Side-chain substitutions in a minibinder designed against a TIGR00725 family protein

The site on this TIGR00725 family protein posed a problem of mixed chemistry. Leucines and aromatic residues lay among acidic and basic ones, so a binder had to cover nonpolar surface without stranding charges away from water. All complexes described here were modelled, and the binding outcomes were predicted from them rather than measured.

Target sequence: MQVAVVGAGEYEETRCNLAREVGRKIAEHGHVLITGGLGGVMEAASEGAREAGGVTVGILPGEKETANRYVSVSIGTGMGHGRNAVIVRSADAVIALPGLYGTLSEIALALKMDKKVIDLGDWNVDGMLKAESPEEAILLAEGKAEARKE

Starting binder, 92 residues: GGDDDDDDEELFRRYKEDNEELKELIEKRKKKKKKKKKKKDDDDDDELEKEIRRLLNKILIKSAEVTEVLGDDDEKAEEMLIPFFDLWQRFR

Co-folded model of the target and the binder:
């Protein structure tokens, strides 16, 4: 599967530790990680996935060279904020970690596109599937866990 | 085309109007919560919460539409999306 991870672009230890574990589990389950390719959650998830030998795709708002060091495949879109739609459209499932207005807009895009959207960020937005752990989030993405809809 | 710009401006205008309405409802909810020691299971409280949630979800979907047309205009993105995010945080 292609699994997108969205969350804050600014570093914070707790959410980045969570992101790293999510990225690791995505790769361990044989899935491709998709992120916005920048910092914070995007970088930590890419690091975790790469450590587990996974493929990491970064979809950048500008040029491909701005990707974090853990991105295997960098895609420069030049689309600015519109790039978020490419991230979501490319995903079979979206896992949302804690974030800001940019992350909320990605959640909105995913719900509008009828994508499976998994809540690991205490978002509590109607239509998301609640996960209590990285492992549960991956199982929900795969359709292998009992869904708790919000 | 040229008509797309007019549609985008209409989208932004209505998005701002919906956010002002949401702000008013959240402020009304905040005043009711200050009087919380006199709790009643009241139909008015349930109706206010339902209306806020309905409007939140409507604006959330419009946020996706706004995001899709913003391109690389960071100033417009902050103008449009930060106020909704702030309102959403105050409700949750």
């Amino acid at each position: 599967m292609q699994v997108a991870v969205v969350g804050a672009g600014e570093y914070e230890e707790t959410r980045c530790n969570l992101a790293r574990e999510v990225g690791r589990k995505i790769a361990e389950h044989g899935h491709v990680l998709i992120t916005g390719g920048l910092g914070g959650v995007m970088e930590a998830a890419s690091e975790g996935a790469r450590e587990a030998g996974g493929v990491t795709v970064g979809i950048l708002p500008g040029e491909k060279e701005t990707a974090n060091r853990y991105v295997s495949v960098s895609i420069g879109t030049g689309m600015g904020h519109g790039r978020n739609a490419v991230i979501v459209r490319s995903a079979d499932a979206v896992i949302a970690l804690p974030g800001l207005y940019g992350t909320l807009s990605e959640i909105a895009l995913a719900l509008k596109m009828d994508k499976k959207v998994i809540d690991l960020g205490d978002w509590n937005v109607d239509g998301m599937l609640k996960a209590e752990s990285p492992e549960e989030a991956i199982l929900l993405a795969e359709g292998k866990a009992e869904a708790r809809k919000e | 085309g040229g008509d797309d710009d007019d549609d985008d401006e209409e989208l932004f205008r209505r998005y701002k109007e919906d956010n002002e309405e949401l702000k008013e409802l959240i402020e009304k909810r905040k005043k009711k919560k200050k009087k919380k020691k006199k709790k009643k299971d009241d139909d008015d409280d349930d109706e206010l919460e339902k209306e806020i949630r309905r409007l939140l979800n409507k604006i959330l979907i419009k946020s996706a539409e706004v995001t899709e047309v913003l391109g690389d205009d960071d100033e417009k993105a902050e103008e449009m999306l930060i106020p909704f995010f702030d309102l959403w945080q105050r409700f949750r």

The binder met the target through its second helix (including positions 53 to 70), its third helix (including 74 to 88), the loop between them and its terminal R92. Each variant was made from, and compared with, the best design so far, called the incumbent.

When R to L at position 53 and G to S at position 71 were introduced into the starting design, predicted binding was greatly weakened, and no reliable complex emerged. Binder R53 had formed a salt bridge with target D126, which leucine cannot do. Binder G71 had made a backbone hydrogen bond to target H81, possibly in a loop conformation easier for glycine than serine. Either substitution could have been responsible, and neither was kept.

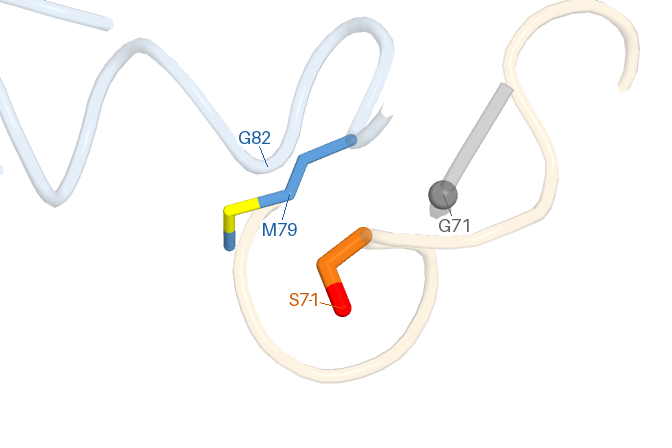
G to S at position 71 near target M79 and G82, with the old side chain in gray, the new one in orange and target residues in blue. In every panel, a dashed line is a polar contact in that particular model; the text follows the consensus of the predictions, so the two can differ.

The model suggested that E to D at position 65, with I to K at position 82, left affinity higher than before. Binder E65 had only grazed target K112, whereas the shorter aspartate formed a salt bridge with it. K82 lay against target Y101 as isoleucine had, presumably using its hydrocarbon stem, and binder E68 gained contact with target A85. The new ion pair was a plausible cause, although neither substitution was tested alone. This variant became the incumbent.

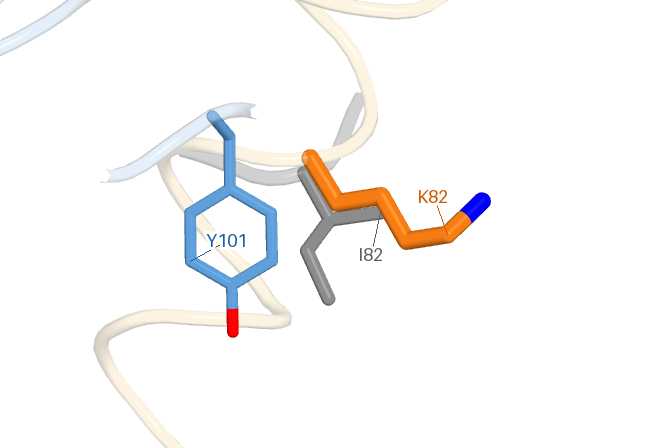
I to K at position 82 beside target Y101.

With G to D at position 71 and F to V at position 85, the binder was expected to bind far less avidly, and the model found no dependable placement. Binder F85 had rested against target L100, Y101, L104 and W123, a broad nonpolar patch that valine is probably too small to cover. The loop glycine had also been replaced again, so the loss could not be apportioned. The incumbent stood.

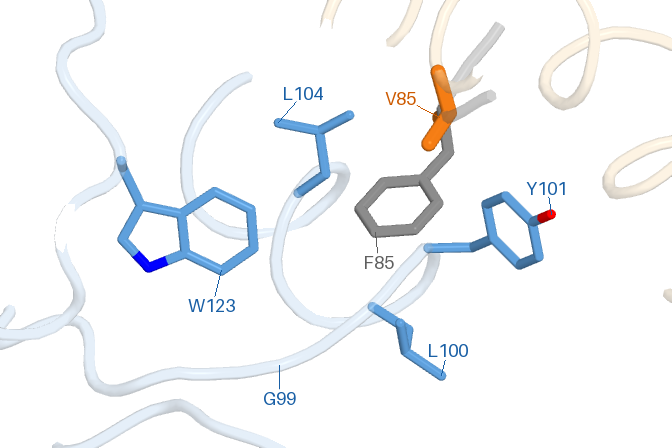
F to V at position 85 among target G99, L100, Y101, L104 and W123.

The variant carrying A to E at position 64 and D to S at position 73 was predicted to be strongly affinity-lowering and yielded no credible complex. Binder A64 had fitted against target A108, L109 and K112, while loop residue D73 had scarcely reached target H81. Forcing a larger, charged side chain into the alanine's close quarters seemed the likelier cause. The pair was discarded.

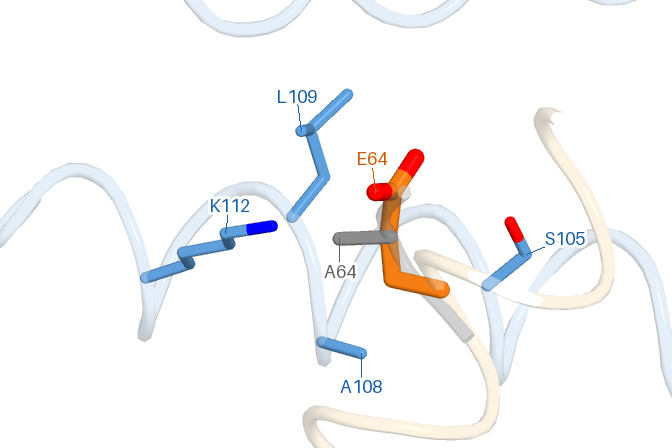
A to E at position 64 facing target S105, A108, L109 and K112.

Changing I to G at position 61 and R to Q at position 92 gave a large predicted loss of affinity. Glycine gave up the isoleucine's packing on target K112 and may have loosened the second helix. Glutamine lost the arginine's hydrogen bond to the backbone of target D122 and only brushed W123 and N124. The binder shifted, drawing its T67 and A77 off target H81 and its E68 off A85. Neither change was retained.

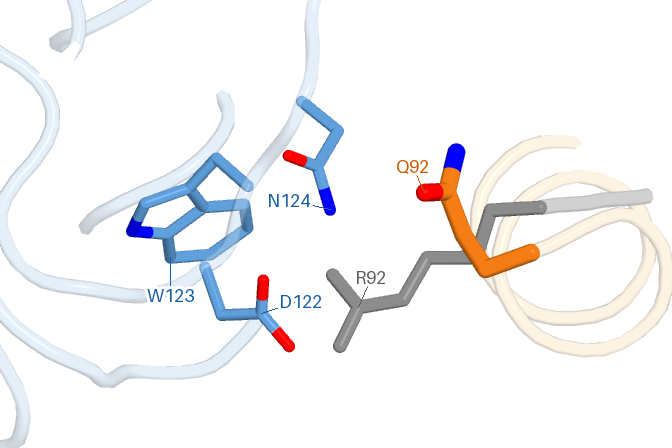
R to Q at position 92 near target D122, W123 and N124.

When N to L at position 57 and D to S at position 74 were introduced, modelled binding fell sharply. Binder N57 had hydrogen-bonded to target D126, and D74 to target H81, but the replacements hardly touched those partners. The salt bridge from binder R53 to D126 also disappeared, as did the contact of E68 with target A85. A new hydrogen bond from binder D72 to the backbone of target G80 apparently did not compensate, and the variant was rejected.

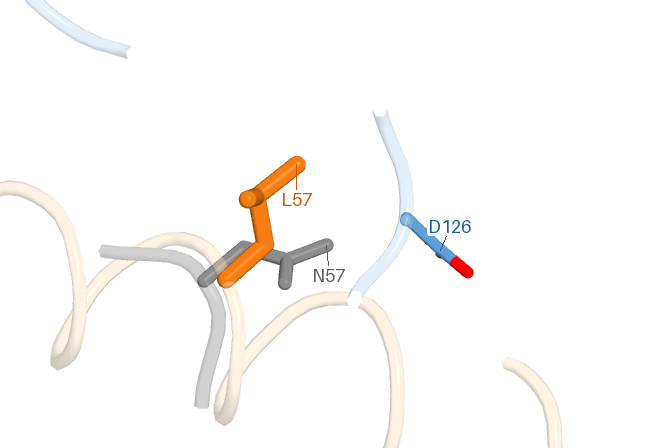
N to L at position 57 beside target D126.

According to the model, E to M at position 68, with E to R at position 78, left affinity about where it was. Methionine lay against target A85 and L109 just as glutamate had, suggesting that a long, flexible side chain could serve there without a charge. Position 78 remained at the fringe of target Y101. Binder D72 gained a hydrogen bond to the target G80 backbone, while A64 lost contact with target K112. The incumbent was unchanged.

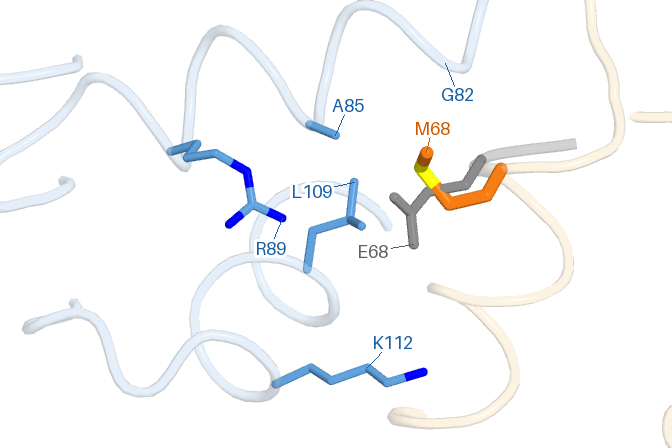
E to M at position 68 among target G82, A85, R89, L109 and K112.

With K to E at position 82 and F to H at position 84, the binder was predicted to bind less avidly. E82 still lay against target Y101, but H84 made only glancing contact with target L104, on which phenylalanine had packed. A smaller, more polar ring probably suited the leucine less well, although the charge reversal might also have contributed. Neither was carried forward.

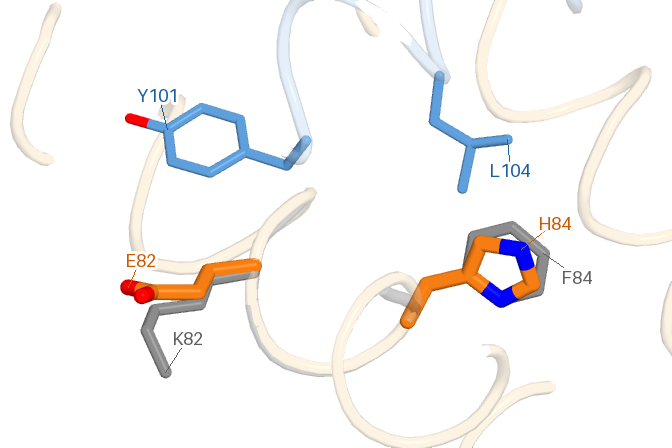
K to E at position 82 and F to H at position 84 with target Y101 and L104.

The variant combining L to V at position 81 with F to H at position 84 was computed to be severely affinity-lowering, with no trustworthy placement. Binder L81 had packed on target Y101. Since histidine at 84 had just accompanied a milder loss, the shorter, beta-branched valine may have added to the damage by weakening a second nonpolar contact on the third helix. The variant was dropped.

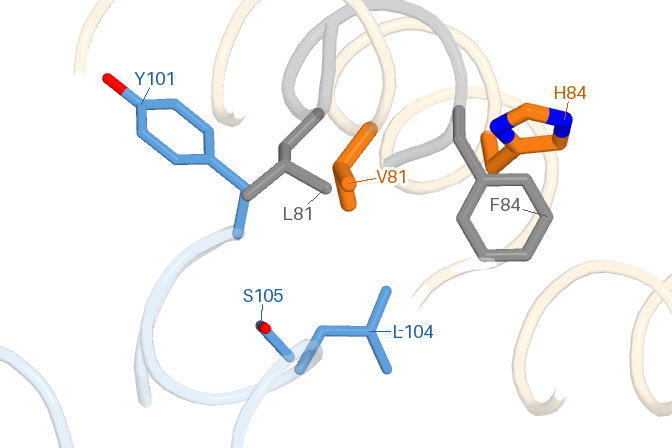
L to V at position 81 and F to H at position 84 near target Y101, L104 and S105.

Substituting T to I at position 67 and W to Y at position 88 gave approximate parity in predicted affinity. Isoleucine kept the threonine's contacts with target H81 and S105 and also reached L109. Tyrosine kept the tryptophan's packing on target L104, W123 and V125 and added a hydrogen bond to the W123 backbone. These additions brought no evident advantage, which the contacts did not explain, and the incumbent remained.

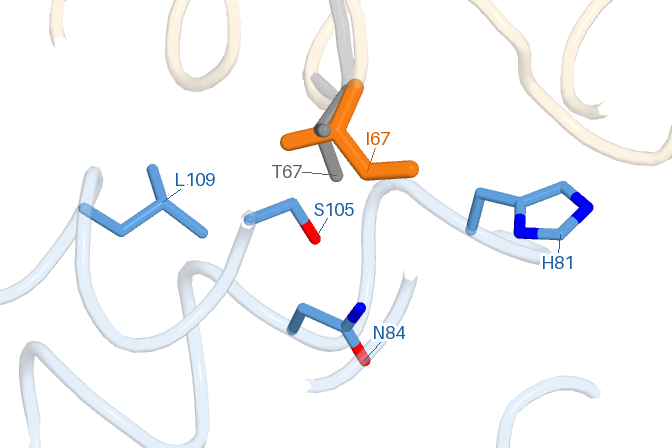
T to I at position 67 near target H81, N84, S105 and L109.

When R to Q at position 53 and L to A at position 70 entered the incumbent, predicted binding was much weakened. Neutral glutamine lost the salt bridge to target D126, alanine fell short of target H81, on which leucine had rested, and binder E68 lost contact with target A85. Removal of an ion pair and of nonpolar cover could each have mattered. Both substitutions were set aside.

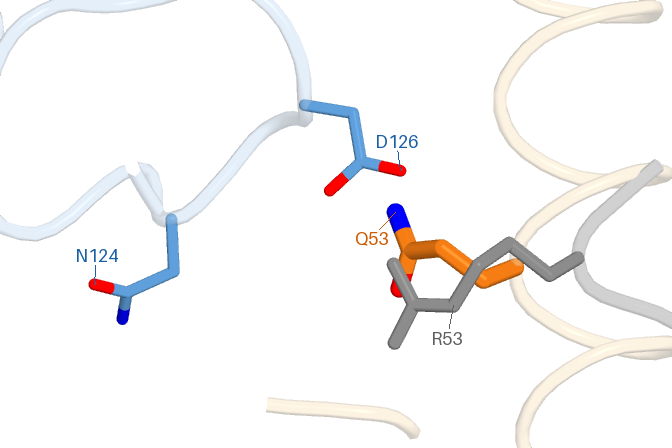
R to Q at position 53 near target N124 and D126.

The model indicated that R to K at position 53, with L to Y at position 60, left affinity far lower than before. Lysine preserved the salt bridge to target D126. Tyrosine, however, touched target L104 and V125, where leucine had sat against L104 and A108. Binder N57 lost its hydrogen bond to D126, and A64 its contact with target K112. The bulky ring may have displaced the second helix, though lysine was not shown to be harmless. The incumbent was retained.

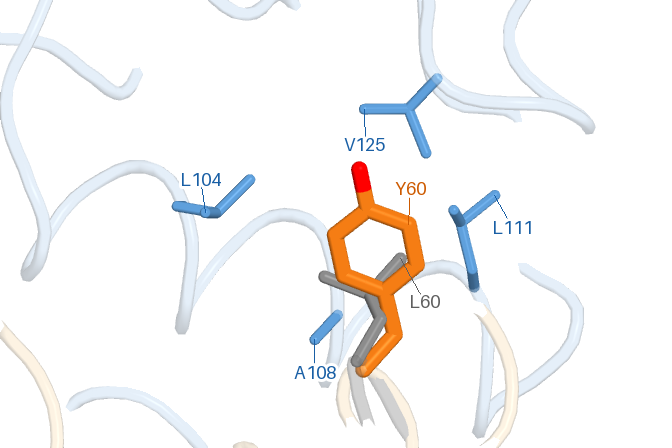
L to Y at position 60 among target L104, A108, L111 and V125.

With E to L at position 78 and R to Y at position 92, the binder was expected to bind much less avidly, and no convincing complex formed. Binder E78 had been marginal to target Y101, whereas R92 had hydrogen-bonded to the target D122 backbone. Losing arginine beside that acidic loop was one explanation, and exposing a leucine at the interface edge was another. The pair was not adopted.

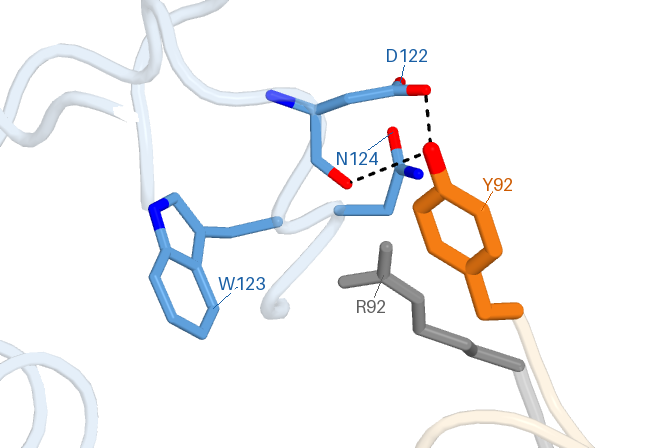
R to Y at position 92 near target D122, W123 and N124.

The variant with D to Q at position 73 and L to I at position 81 was also predicted to be strongly affinity-lowering. Q73 lost the aspartate's faint contact with target H81, and I81 only skimmed target Y101 and S105. Contacts were rearranged: binder L60, D74 and E78 gained interactions with target V125, H81 and Y101, respectively, while I61, T67 and E68 lost theirs with K112, S105 and A85. Branching close to the backbone at 81 may have altered how the helices sat. The variant was discarded.

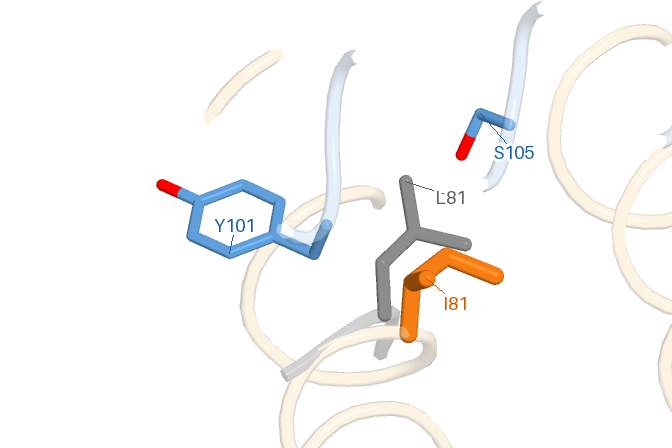
L to I at position 81 near target Y101 and S105.

Changing D to M at position 65 and E to I at position 78 produced a large predicted loss and no reliable placement. Methionine could not reproduce the aspartate's salt bridge to target K112. Position 78 had also become nonpolar again, and both such replacements had accompanied large losses, unlike arginine, so an effect there remained possible. The incumbent held.

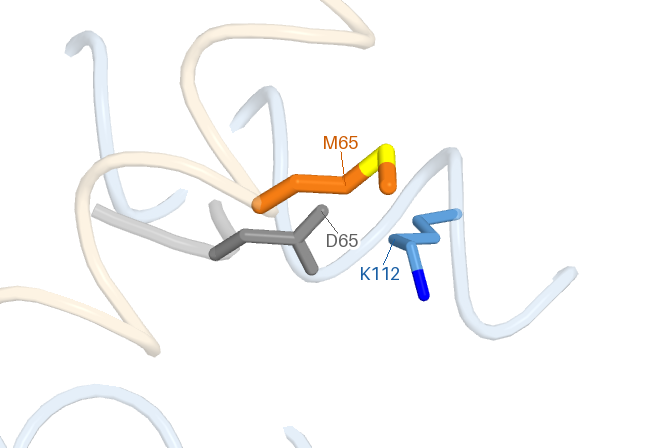
D to M at position 65 beside target K112.

When L to F at position 56 and W to Y at position 88 were introduced, predicted binding improved. Binder L56 had made no consistent contact, while phenylalanine just reached target V125. Y88 packed on target L104 and W123 and again hydrogen-bonded to the W123 backbone, but no longer packed on V125. Binder T67 lost contact with target H81. Because Y88 had earlier given parity alongside I67, the gain may have depended on F56 or on the combination. This variant became the incumbent.

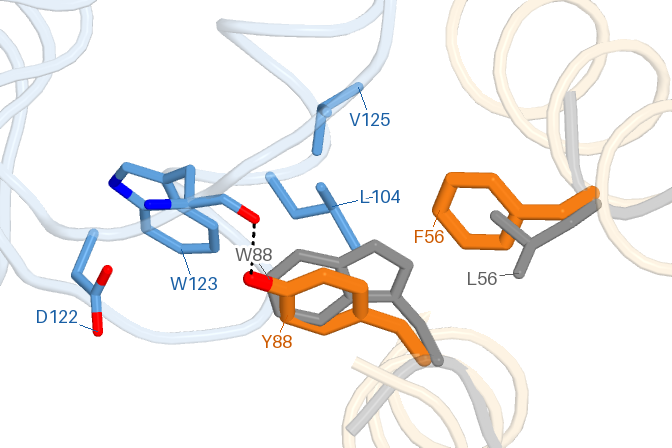
W to Y at position 88 and L to F at position 56 with target L104, D122, W123 and V125.

The model suggested that L to I at position 81, with R to E at position 92, left affinity far below that of the new incumbent. I81 still packed on target Y101, but E92 lost steady contact with the target, plausibly repelled by D122. Binder A64, T67 and E68 lost contacts with target K112, S105 and A85, respectively. Both isoleucine at 81 and removal of R92 had accompanied large losses before, so neither could be singled out. The variant was rejected.

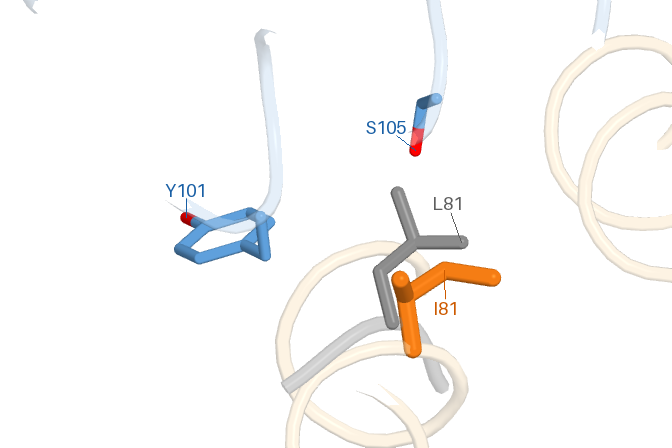
L to I at position 81 beside target Y101 and S105.

The best design overall thus carried L to F at position 56, E to D at 65, I to K at 82 and W to Y at 88. It had a confidently modelled interface and was predicted to bind better than the starting design.

Final sequence: GGDDDDDDEELFRRYKEDNEELKELIEKRKKKKKKKKKKKDDDDDDELEKEIRRLFNKILIKSADVTEVLGDDDEKAEEMLKPFFDLYQRFR

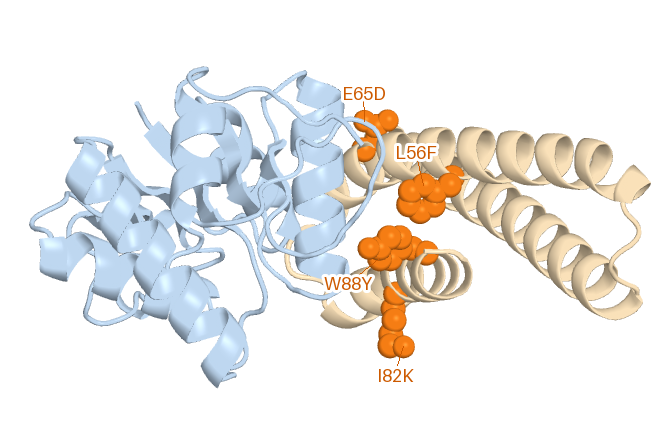
The whole final complex, with the target in pale blue, the binder in pale orange and side chains differing from the start as orange spheres.

Although paired substitutions left individual contributions uncertain, the predictions favored a closely fitted nonpolar center. Binder L60 and the small A64 faced the target helix bearing L104, A108 and L109, and I61 rested on target K112. Leucine at 81 and aromatic residues at 84, 85 and 88 covered target L100, Y101, L104 and W123, with F56 at the edge near V125. Around this center they favored matched polar groups: binder R53 and N57 at target D126, D65 at K112, R92 at D122, and G71 and D74 at H81. Binder E68 formed salt bridges with target R89 and K112 in the final model, but methionine appeared tolerable there, as did isoleucine at 67. The predictions argued against added bulk at 60 or 64, beta-branching at 81, smaller side chains at 61, 70, 84 or 85, nonpolar residues at 78, and replacing G71 or the polar partners of the target's charged residues.